Side-chain chemistry at an antibody interface with CV_3559

The site on UPF0225 protein CV_3559 from Chromobacterium violaceum posed a problem of mixed chemistry. Formed largely of strands, it set acidic and basic side chains among hydrophobic ones, so a binder had to cover nonpolar surface while compensating the charged groups it screened from water. Successive changes to an antibody Fv were each compared with the running best. No binding measurements entered this account, and all structures and outcomes were predicted.

Target sequence: MKSKKQARAACPCGGGELAACCGRYLGPDASPAPTAQALMRSRYSAYALGLEDYLLATWHPSTRPEALHLDEDAGVVKWIGLEVKRCEAGSERDAEGVVEFVARCKVGGKAERMHETSRFLREDGRWYYVSGLVA

Starting Fv: VH: EVQLVESGGGLVQPGRSLRLSCTASGFTFSKEQMDWVRQAPGKGLEWVAEINIKLRGYHTEYAESVKGRFTISRDDSKSIVYLQMNSLRTEDTALYYCTRLTAIEVDDTLTAFMDVWGKGTTVTVSS VL: DIQMTQSPSSVSASVGDRVTITCRASQSVGDYLNWYQQKPGKAPKLLIYKASILQSGVPSRFSGSGSGTDFTLTISSLQPEDFASYFCQQTKGIRYTFGGGTKVEME

The predicted pose of the binder on its target:
Amino acid sequence: MKSKKQARAACPCGGGELAACCGRYLGPDASPAPTAQALMRSRYSAYALGLEDYLLATWHPSTRPEALHLDEDAGVVKWIGLEVKRCEAGSERDAEGVVEFVARCKVGGKAERMHETSRFLREDGRWYYVSGLVA
Amino acid sequence: EVQLVESGGGLVQPGRSLRLSCTASGFTFSKEQMDWVRQAPGKGLEWVAEINIKLRGYHTEYAESVKGRFTISRDDSKSIVYLQMNSLRTEDTALYYCTRLTAIEVDDTLTAFMDVWGKGTTVTVSS
Amino acid sequence: DIQMTQSPSSVSASVGDRVTITCRASQSVGDYLNWYQQKPGKAPKLLIYKASILQSGVPSRFSGSGSGTDFTLTISSLQPEDFASYFCQQTKGIRYTFGGGTKVEME
Repeated sequence: MKSKKQARAACPCGGGELAACCGRYLGPDASPAPTAQALMRSRYSAYALGLEDYLLATWHPSTRPEALHLDEDAGVVKWIGLEVKRCEAGSERDAEGVVEFVARCKVGGKAERMHETSRFLREDGRWYYVSGLVA
Repeated sequence: EVQLVESGGGLVQPGRSLRLSCTASGFTFSKEQMDWVRQAPGKGLEWVAEINIKLRGYHTEYAESVKGRFTISRDDSKSIVYLQMNSLRTEDTALYYCTRLTAIEVDDTLTAFMDVWGKGTTVTVSS
Repeated sequence: DIQMTQSPSSVSASVGDRVTITCRASQSVGDYLNWYQQKPGKAPKLLIYKASILQSGVPSRFSGSGSGTDFTLTISSLQPEDFASYFCQQTKGIRYTFGGGTKVEME
């Protein structure tokens, strides 16, 4: 007799099991994301999971907002998919990175599509989100 | 009709402040990035500042020449973007344009351009 | 910041002339380059985006080419309404910067 009571959560970013994917970066005392793409995926997962502190901590200090007010979107916005389109630089040894992606969500039950080109900087061995062009 | 209308320009002495406003109509303002671009008399275009949408934390960027003195902000409920200009210098004398930055997909890649411009508001900084 | 250098700074030309304007970036911008036209006393108007794509309503005598660091705007047969200033703009970097402009004047 085998129990399946302990479900393994899927990573919102689509990269498999959460604990083995973005979950590596999202928890307290977690390792920093090693690449711009890894950071971008983990930030998508953080939006999907409502992890505002992670989003602010990984936002570059020069561009970081004081708050995101994610609780105002709770129950209204549901993130349902992510497709990474391209990466430019953003490896473990690069100082800069660009990640272009498409994210999908439901807002009040209606499907929405967001295309973004996000820019990242690596400082002191850590990647930070800087800015994004969104369509 | 898509429109941007700037206001708040004028003649001021160096070291003083002005606040420019830009009122938008005819599009979903809260979904669009907004920028300020200036043009000194007889000179070219100089990008001044950007402000992104709420989803991007209202991210702002500034030209180095104005950083620390100018602040861009927006009020999505009123469809207004502002430029607060402090510690004005004579070299800030220019026609200030409000512009919309639009992003579209071309061949599965995002590209951006400034497709809507106001007529501008003139700022003259002179003793 | 990515610096954009336009040449020439001005050109004198006659109706019917072929006019070529060059824009050079201090580092590669791929094809993330736009061209704007500004007539005296008017706001800039988008002509070309993504280096070579004409904005709707722009006459086919305008064309753009180039990628990476070197870009060209060509007016194949200058018309009276084309006497204006032209600006390139890159959108690759964090800060979108303009070239210094090229004024096309009647000879």

Binder residues carry the prefix VH or VL, and residues without a prefix belong to the target. Numbering is sequential along each chain and follows no antibody scheme.

1. Variant VH R56->V showed a gain in predicted affinity. In CDR-H2, the arginine had formed a salt bridge with E116, hydrogen-bonded to Y47 and rested against V134. Valine lay against Y129 and G132 instead. VH L55 gained contact with V134, while VH K54 lost its salt bridge to E72 and VH A103 its contact with A135. A compact nonpolar group may have cost less to bury than arginine. The change was carried forward.

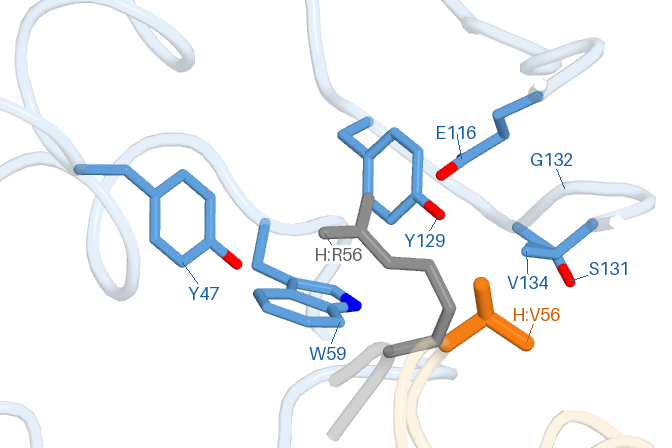
VH R56->V near Y47, E116, Y129, G132 and V134, with the old side chain gray, the new one orange and target residues blue. The close-ups each come from a single predicted structure, whose polar contacts are dashed; the text counts only contacts that most of the models share.

2. When VH T109->H was introduced, the computed verdict was improvement. This CDR-H3 threonine had only grazed R86, E100 and H115. Histidine settled against R86 and E100 and hydrogen-bonded to the latter, suggesting that a larger polar side chain filled space that threonine had left open. The change was kept.

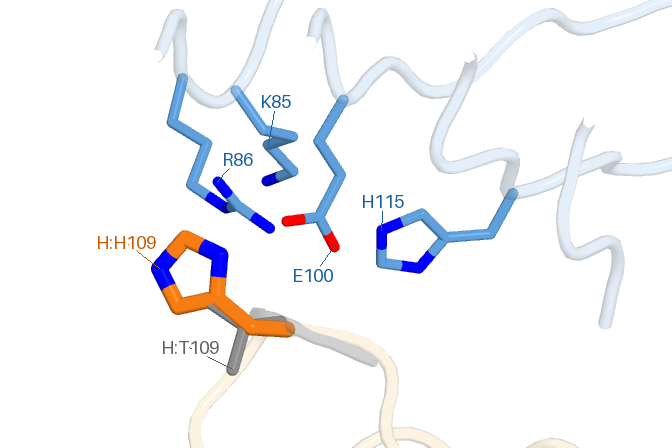
VH T109->H beside R86, E100 and H115.

3. Between the running best and the VH V56->Q variant, neither was predicted to bind better. Valine made only marginal contacts in this comparison, whereas glutamine hydrogen-bonded to Y129 and the G132 backbone and lay against S131. Among other shifts, VH H109 lost its packing against R86 and E100, and VH H59 against T63, which may have offset the new bonds. Valine stayed.

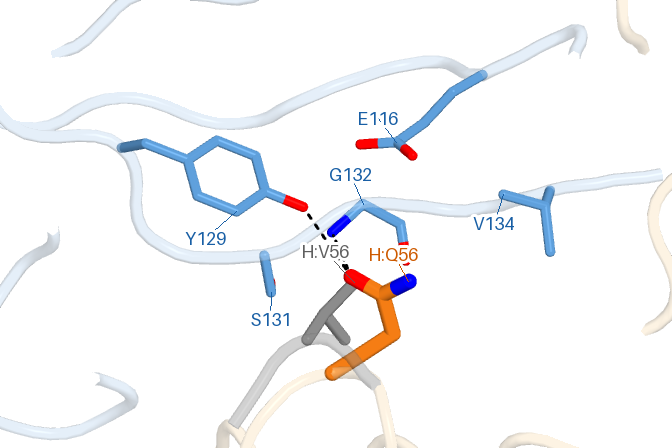
VH V56->Q near Y129, S131 and G132, with the old binder superimposed on the new pose.

4. Swapping in VL K92->Y left a weaker predicted binder. The CDR-L3 lysine had formed a salt bridge with E88, which tyrosine replaced with a hydrogen bond, while the backbone bond to R119 persisted. Losing the charge pair apparently outweighed new packing of VL Y32 against R86.

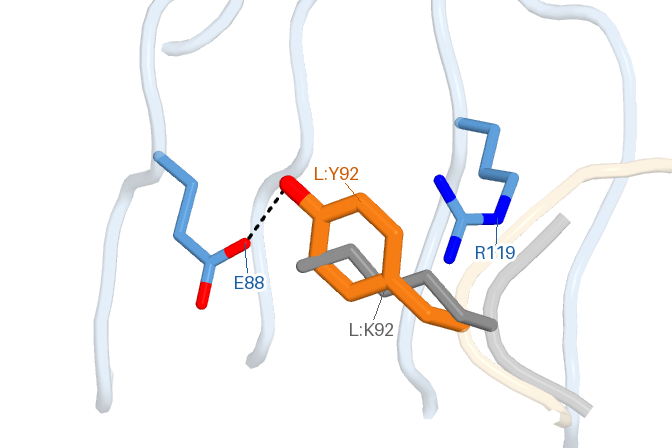
VL K92->Y beside E88 and R119.

5. With VH H109->R, the design ranked alongside the running best in modelled binding. Arginine still lay against R86, but brought a like charge close to it and gave up the hydrogen bond to E100. VH V56 gained contact with Y129. The contacts did not readily explain why so little was lost, and histidine was retained.

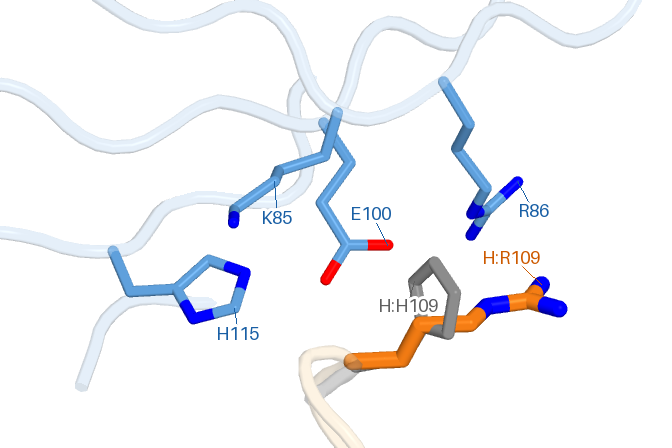
VH H109->R near K85, R86 and E100.

6. Variant VH E105->N showed essentially no change in predicted affinity. The CDR-H3 glutamate had paired with R113 and both touched and hydrogen-bonded to H115, while asparagine scarcely reached either. Those interactions may have done little more than repay the cost of desolvating the carboxylate. Glutamate remained.

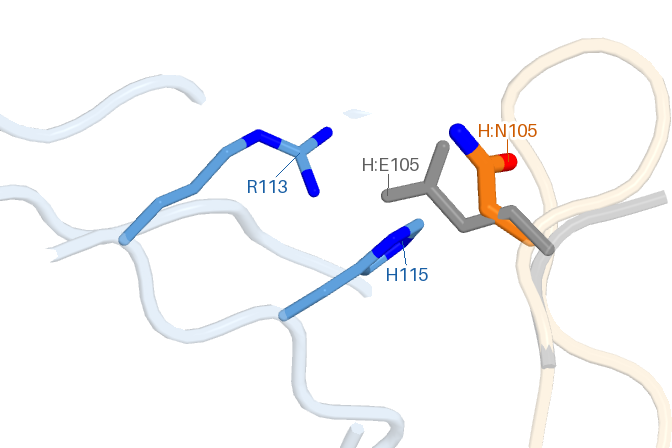
VH E105->N beside R113 and H115.

7. When VH E105->K was introduced, predicted binding was impaired. Lysine kept contact with H115 but lost the hydrogen bond and placed a positive charge near R113. Given the tolerance of asparagine, repulsion was a likelier cause than the missing salt bridge alone.

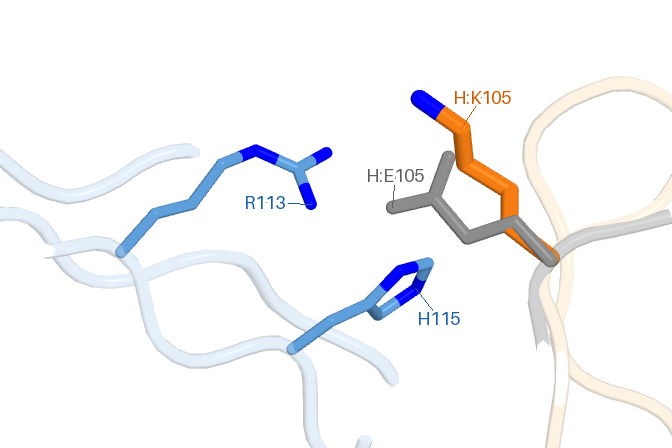
VH E105->K beside R113 and H115.

8. Of the running best and the VL I94->D variant, the better predicted binder was the running best, by a wide margin. The CDR-L3 isoleucine had rested against R119, and aspartate kept that contact while adding a salt bridge. The contacts therefore did not explain the loss, although partial burial of a carboxylate may have cost more than the pairing returned.

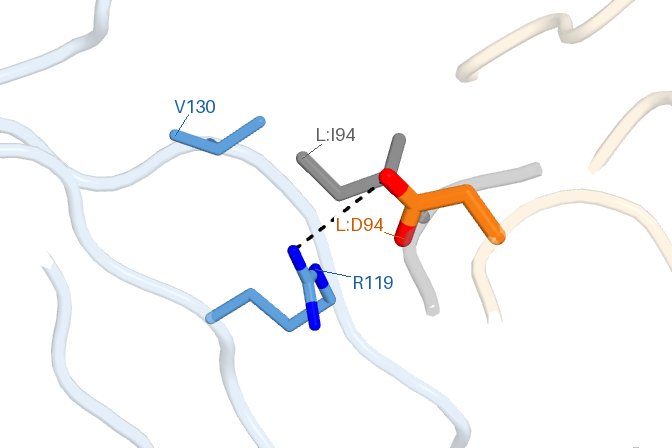
VL I94->D near R119 and V130.

9. Swapping in VH H59->M gave a slightly stronger predicted binder. In CDR-H2, histidine had touched T63 and S131 and hydrogen-bonded to the V130 backbone. Methionine gave up that bond but extended the packing to the target's W59 and Y129, plausibly because its flexible thioether suited aromatic neighbours. This variant became the running best.

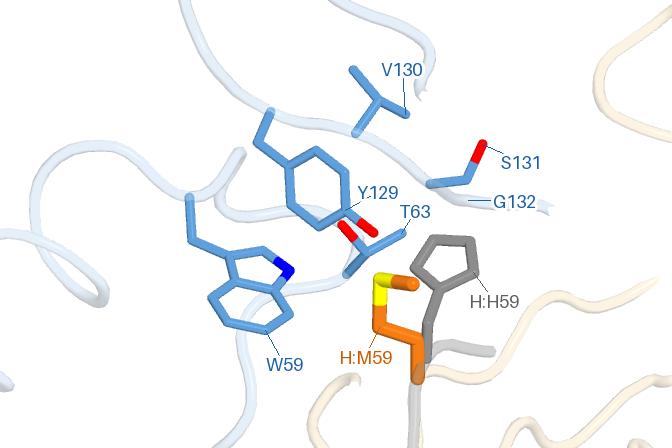
VH H59->M among target residues W59, T63, Y129, V130 and S131.

10. With VL K92->D, the design fell slightly below the running best in computed binding. The salt bridge to E88 gave way to a close approach of like charges. Aspartate kept the backbone bond to R119 and also paired with its side chain, and VL I94 gained contact with L121 and V130, which perhaps softened the penalty.

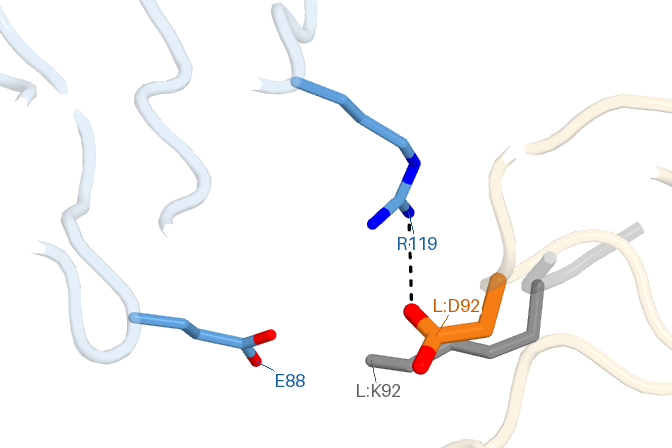
VL K92->D beside E88 and R119.

11. Variant VL I94->L had about the same predicted affinity as the running best. Leucine preserved the contact with R119 and also reached V130, while the VL T91 backbone bonded to R119. In contrast to aspartate, either aliphatic isomer seemed to suit the position. Isoleucine stayed.

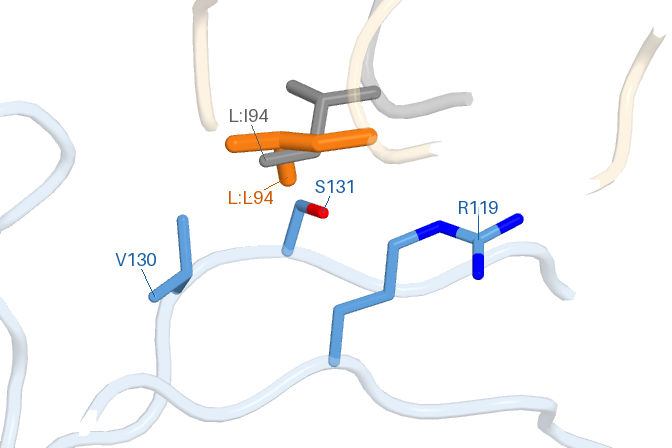
VL I94->L near R119, V130 and S131.

12. When VH T111->G was introduced, the computed verdict was severe impairment. Threonine had made no persistent contact with the target, and glycine only brushed L133, so direct contacts could not account for the result. The branched threonine may have helped to hold CDR-H3 in shape, whereas glycine would allow the backbone much more freedom.

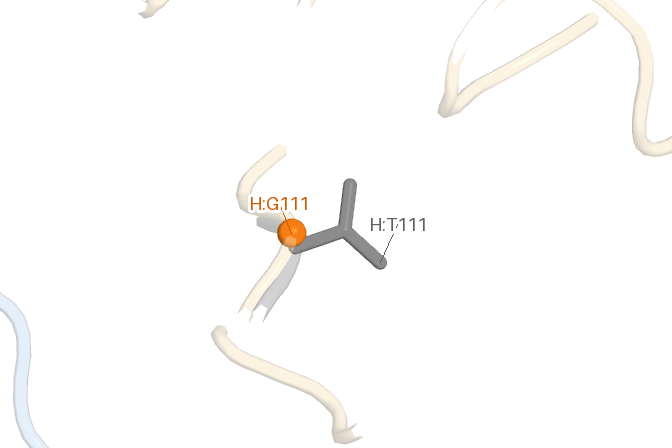
VH T111->G, with no target residue near enough to be drawn.

13. Between the running best and the VL K92->Y variant, both now carrying VH M59, the running best was predicted to bind better. As in round 4, the salt bridge to E88 became a hydrogen bond. VL I94 gained contact with L121 and V130, and VH M59 lost contact with T63. The repeated result supported a role for the lysine's charge.

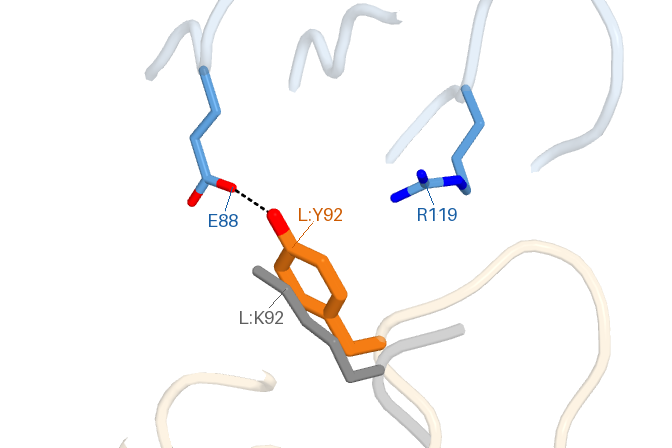
VL K92->Y with E88 and R119.

14. Swapping in VH K54->N weakened modelled binding. The salt bridge from this CDR-H2 lysine to the helical residue E72, though lost in round 1, was present in the running best. The shorter, neutral asparagine merely skimmed L68. The pairing of VL K92 with E88 and the contact of VH M59 with T63 also disappeared, so the penalty may not have been wholly local.

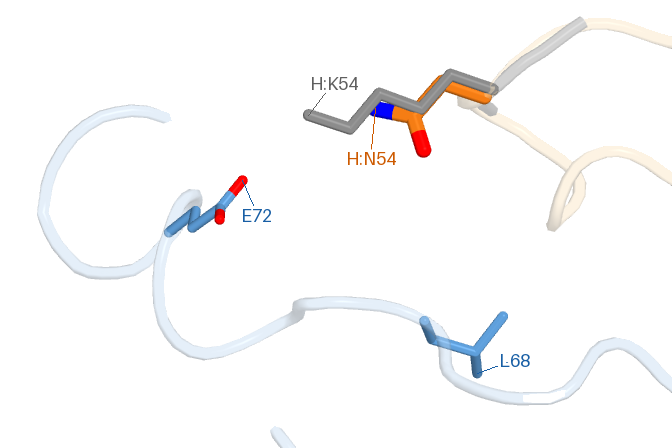
VH K54->N near L68 and E72.

15. With VH L55->M, the design was expected to bind about as well as the running best. Both side chains lay against M114, suggesting that either supplied adequate nonpolar surface in this part of CDR-H2. Added contacts from VL T91 and VL I94 brought no evident benefit, and leucine was retained.

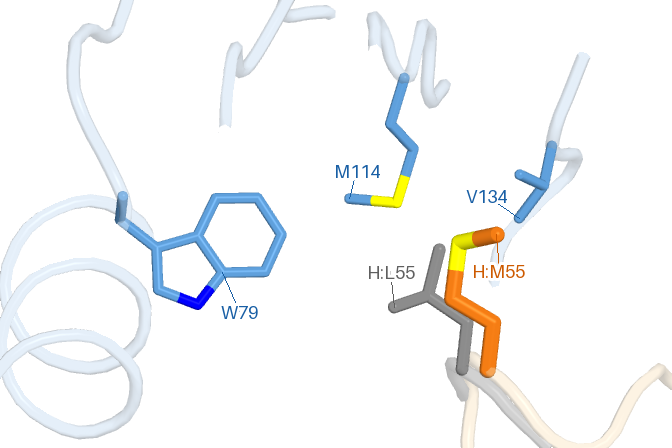
VH L55->M near W79, M114 and V134.

16. Variant VH E105->W showed a large loss in predicted affinity. Glutamate had engaged R113 and H115, but the variant could not be placed reliably, leaving its contacts unknown. The indole may simply have been too bulky for the position.

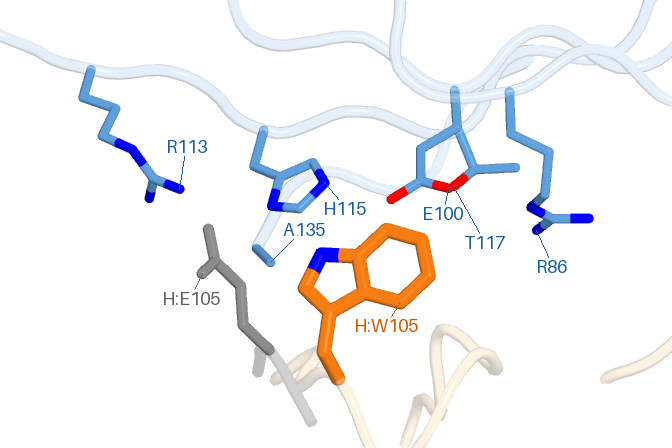
VH E105->W with R113, H115 and surrounding target residues.

17. When VH H109->R was introduced again, now alongside VH M59, predicted binding was about unchanged. Arginine once more lost the bond to E100 and lay against the like-charged R86. New contacts elsewhere, including a salt bridge from VH K54 to D73, may have compensated. Histidine stayed.

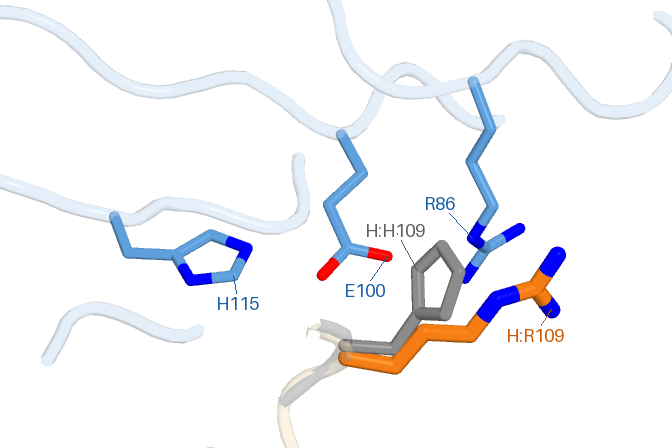
VH H109->R near R86, E100 and H115.

18. Of the running best and the VH M59->T variant, neither emerged as the better predicted binder. Threonine still touched the target's W59 and T63 but no longer Y129 or S131. VH V56 lost contact with V134, while VH K54 paired with D73. Methionine's wider reach thus seemed to be worth little, although it was retained.

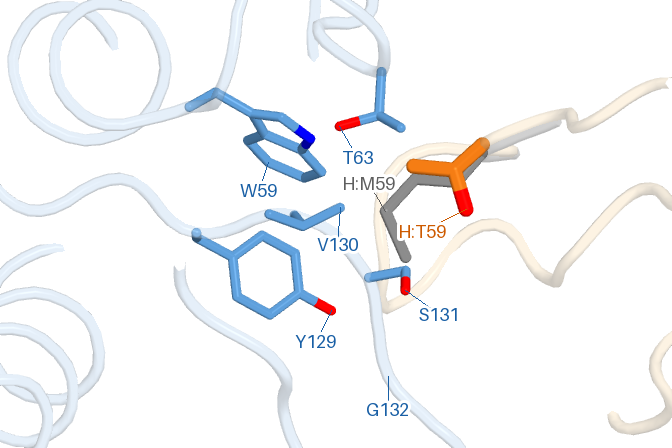
VH M59->T among target residues W59, T63, Y129 and S131.

19. Swapping in VL G93->S produced a weaker predicted binder. Glycine had lightly touched R119, and serine found no lasting partner. The neighbouring VL K92 lost its backbone bond to R119, which formed a salt bridge with VH E61, and packing shifted at VH V56 and VH M59. Glycine may have permitted a CDR-L3 conformation less accessible to serine.

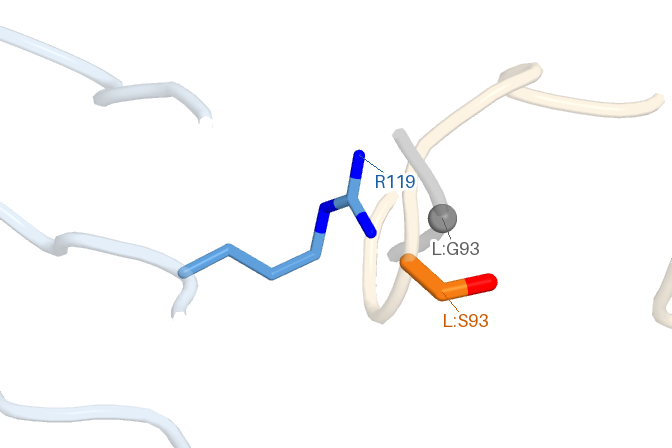
VL G93->S beside R119.

The best design overall emerged from round 9 and carried VH R56->V/H59->M/T109->H. It ranked far above the starting Fv in predicted binding, and its interface was modelled with confidence.

Final Fv: VH: EVQLVESGGGLVQPGRSLRLSCTASGFTFSKEQMDWVRQAPGKGLEWVAEINIKLVGYMTEYAESVKGRFTISRDDSKSIVYLQMNSLRTEDTALYYCTRLTAIEVDDHLTAFMDVWGKGTTVTVSS VL: DIQMTQSPSSVSASVGDRVTITCRASQSVGDYLNWYQQKPGKAPKLLIYKASILQSGVPSRFSGSGSGTDFTLTISSLQPEDFASYFCQQTKGIRYTFGGGTKVEME

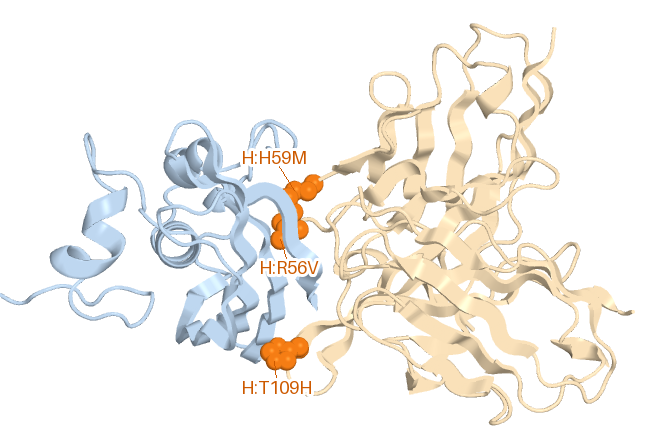
The whole final complex, with the target pale blue, the binder pale orange and the side chains of VH R56->V/H59->M/T109->H as orange spheres.

Taken together, the predictions favored nonpolar packing supported by particular charge pairs. In CDR-H2, this meant valine or neutral glutamine over arginine at VH 56, leucine or methionine at VH 55 against M114, and lysine at VH 54 facing E72. Methionine at VH 59 had a slight edge over histidine, with threonine about as good as methionine. In CDR-H3, VH 109 favored a side chain long enough to reach R86, whether histidine or arginine, while VH 105 accepted glutamate or asparagine. In CDR-L3, the preferences were lysine at VL 92 opposite E88 and an aliphatic residue at VL 94 against R119. VH A103, VH L110 and VH A112 covered the surface around L133, and VH N52 and VL Y32 supplied hydrogen bonds, but none of these was varied.

The predictions disfavored a positive charge or a bulky ring at VH 105, aspartate at VL 94 despite its salt bridge, and removal of the lysine at VH 54 or VL 92. They also favored preserving VH T111 and VL G93, which hardly met the target but may have shaped the loops that did.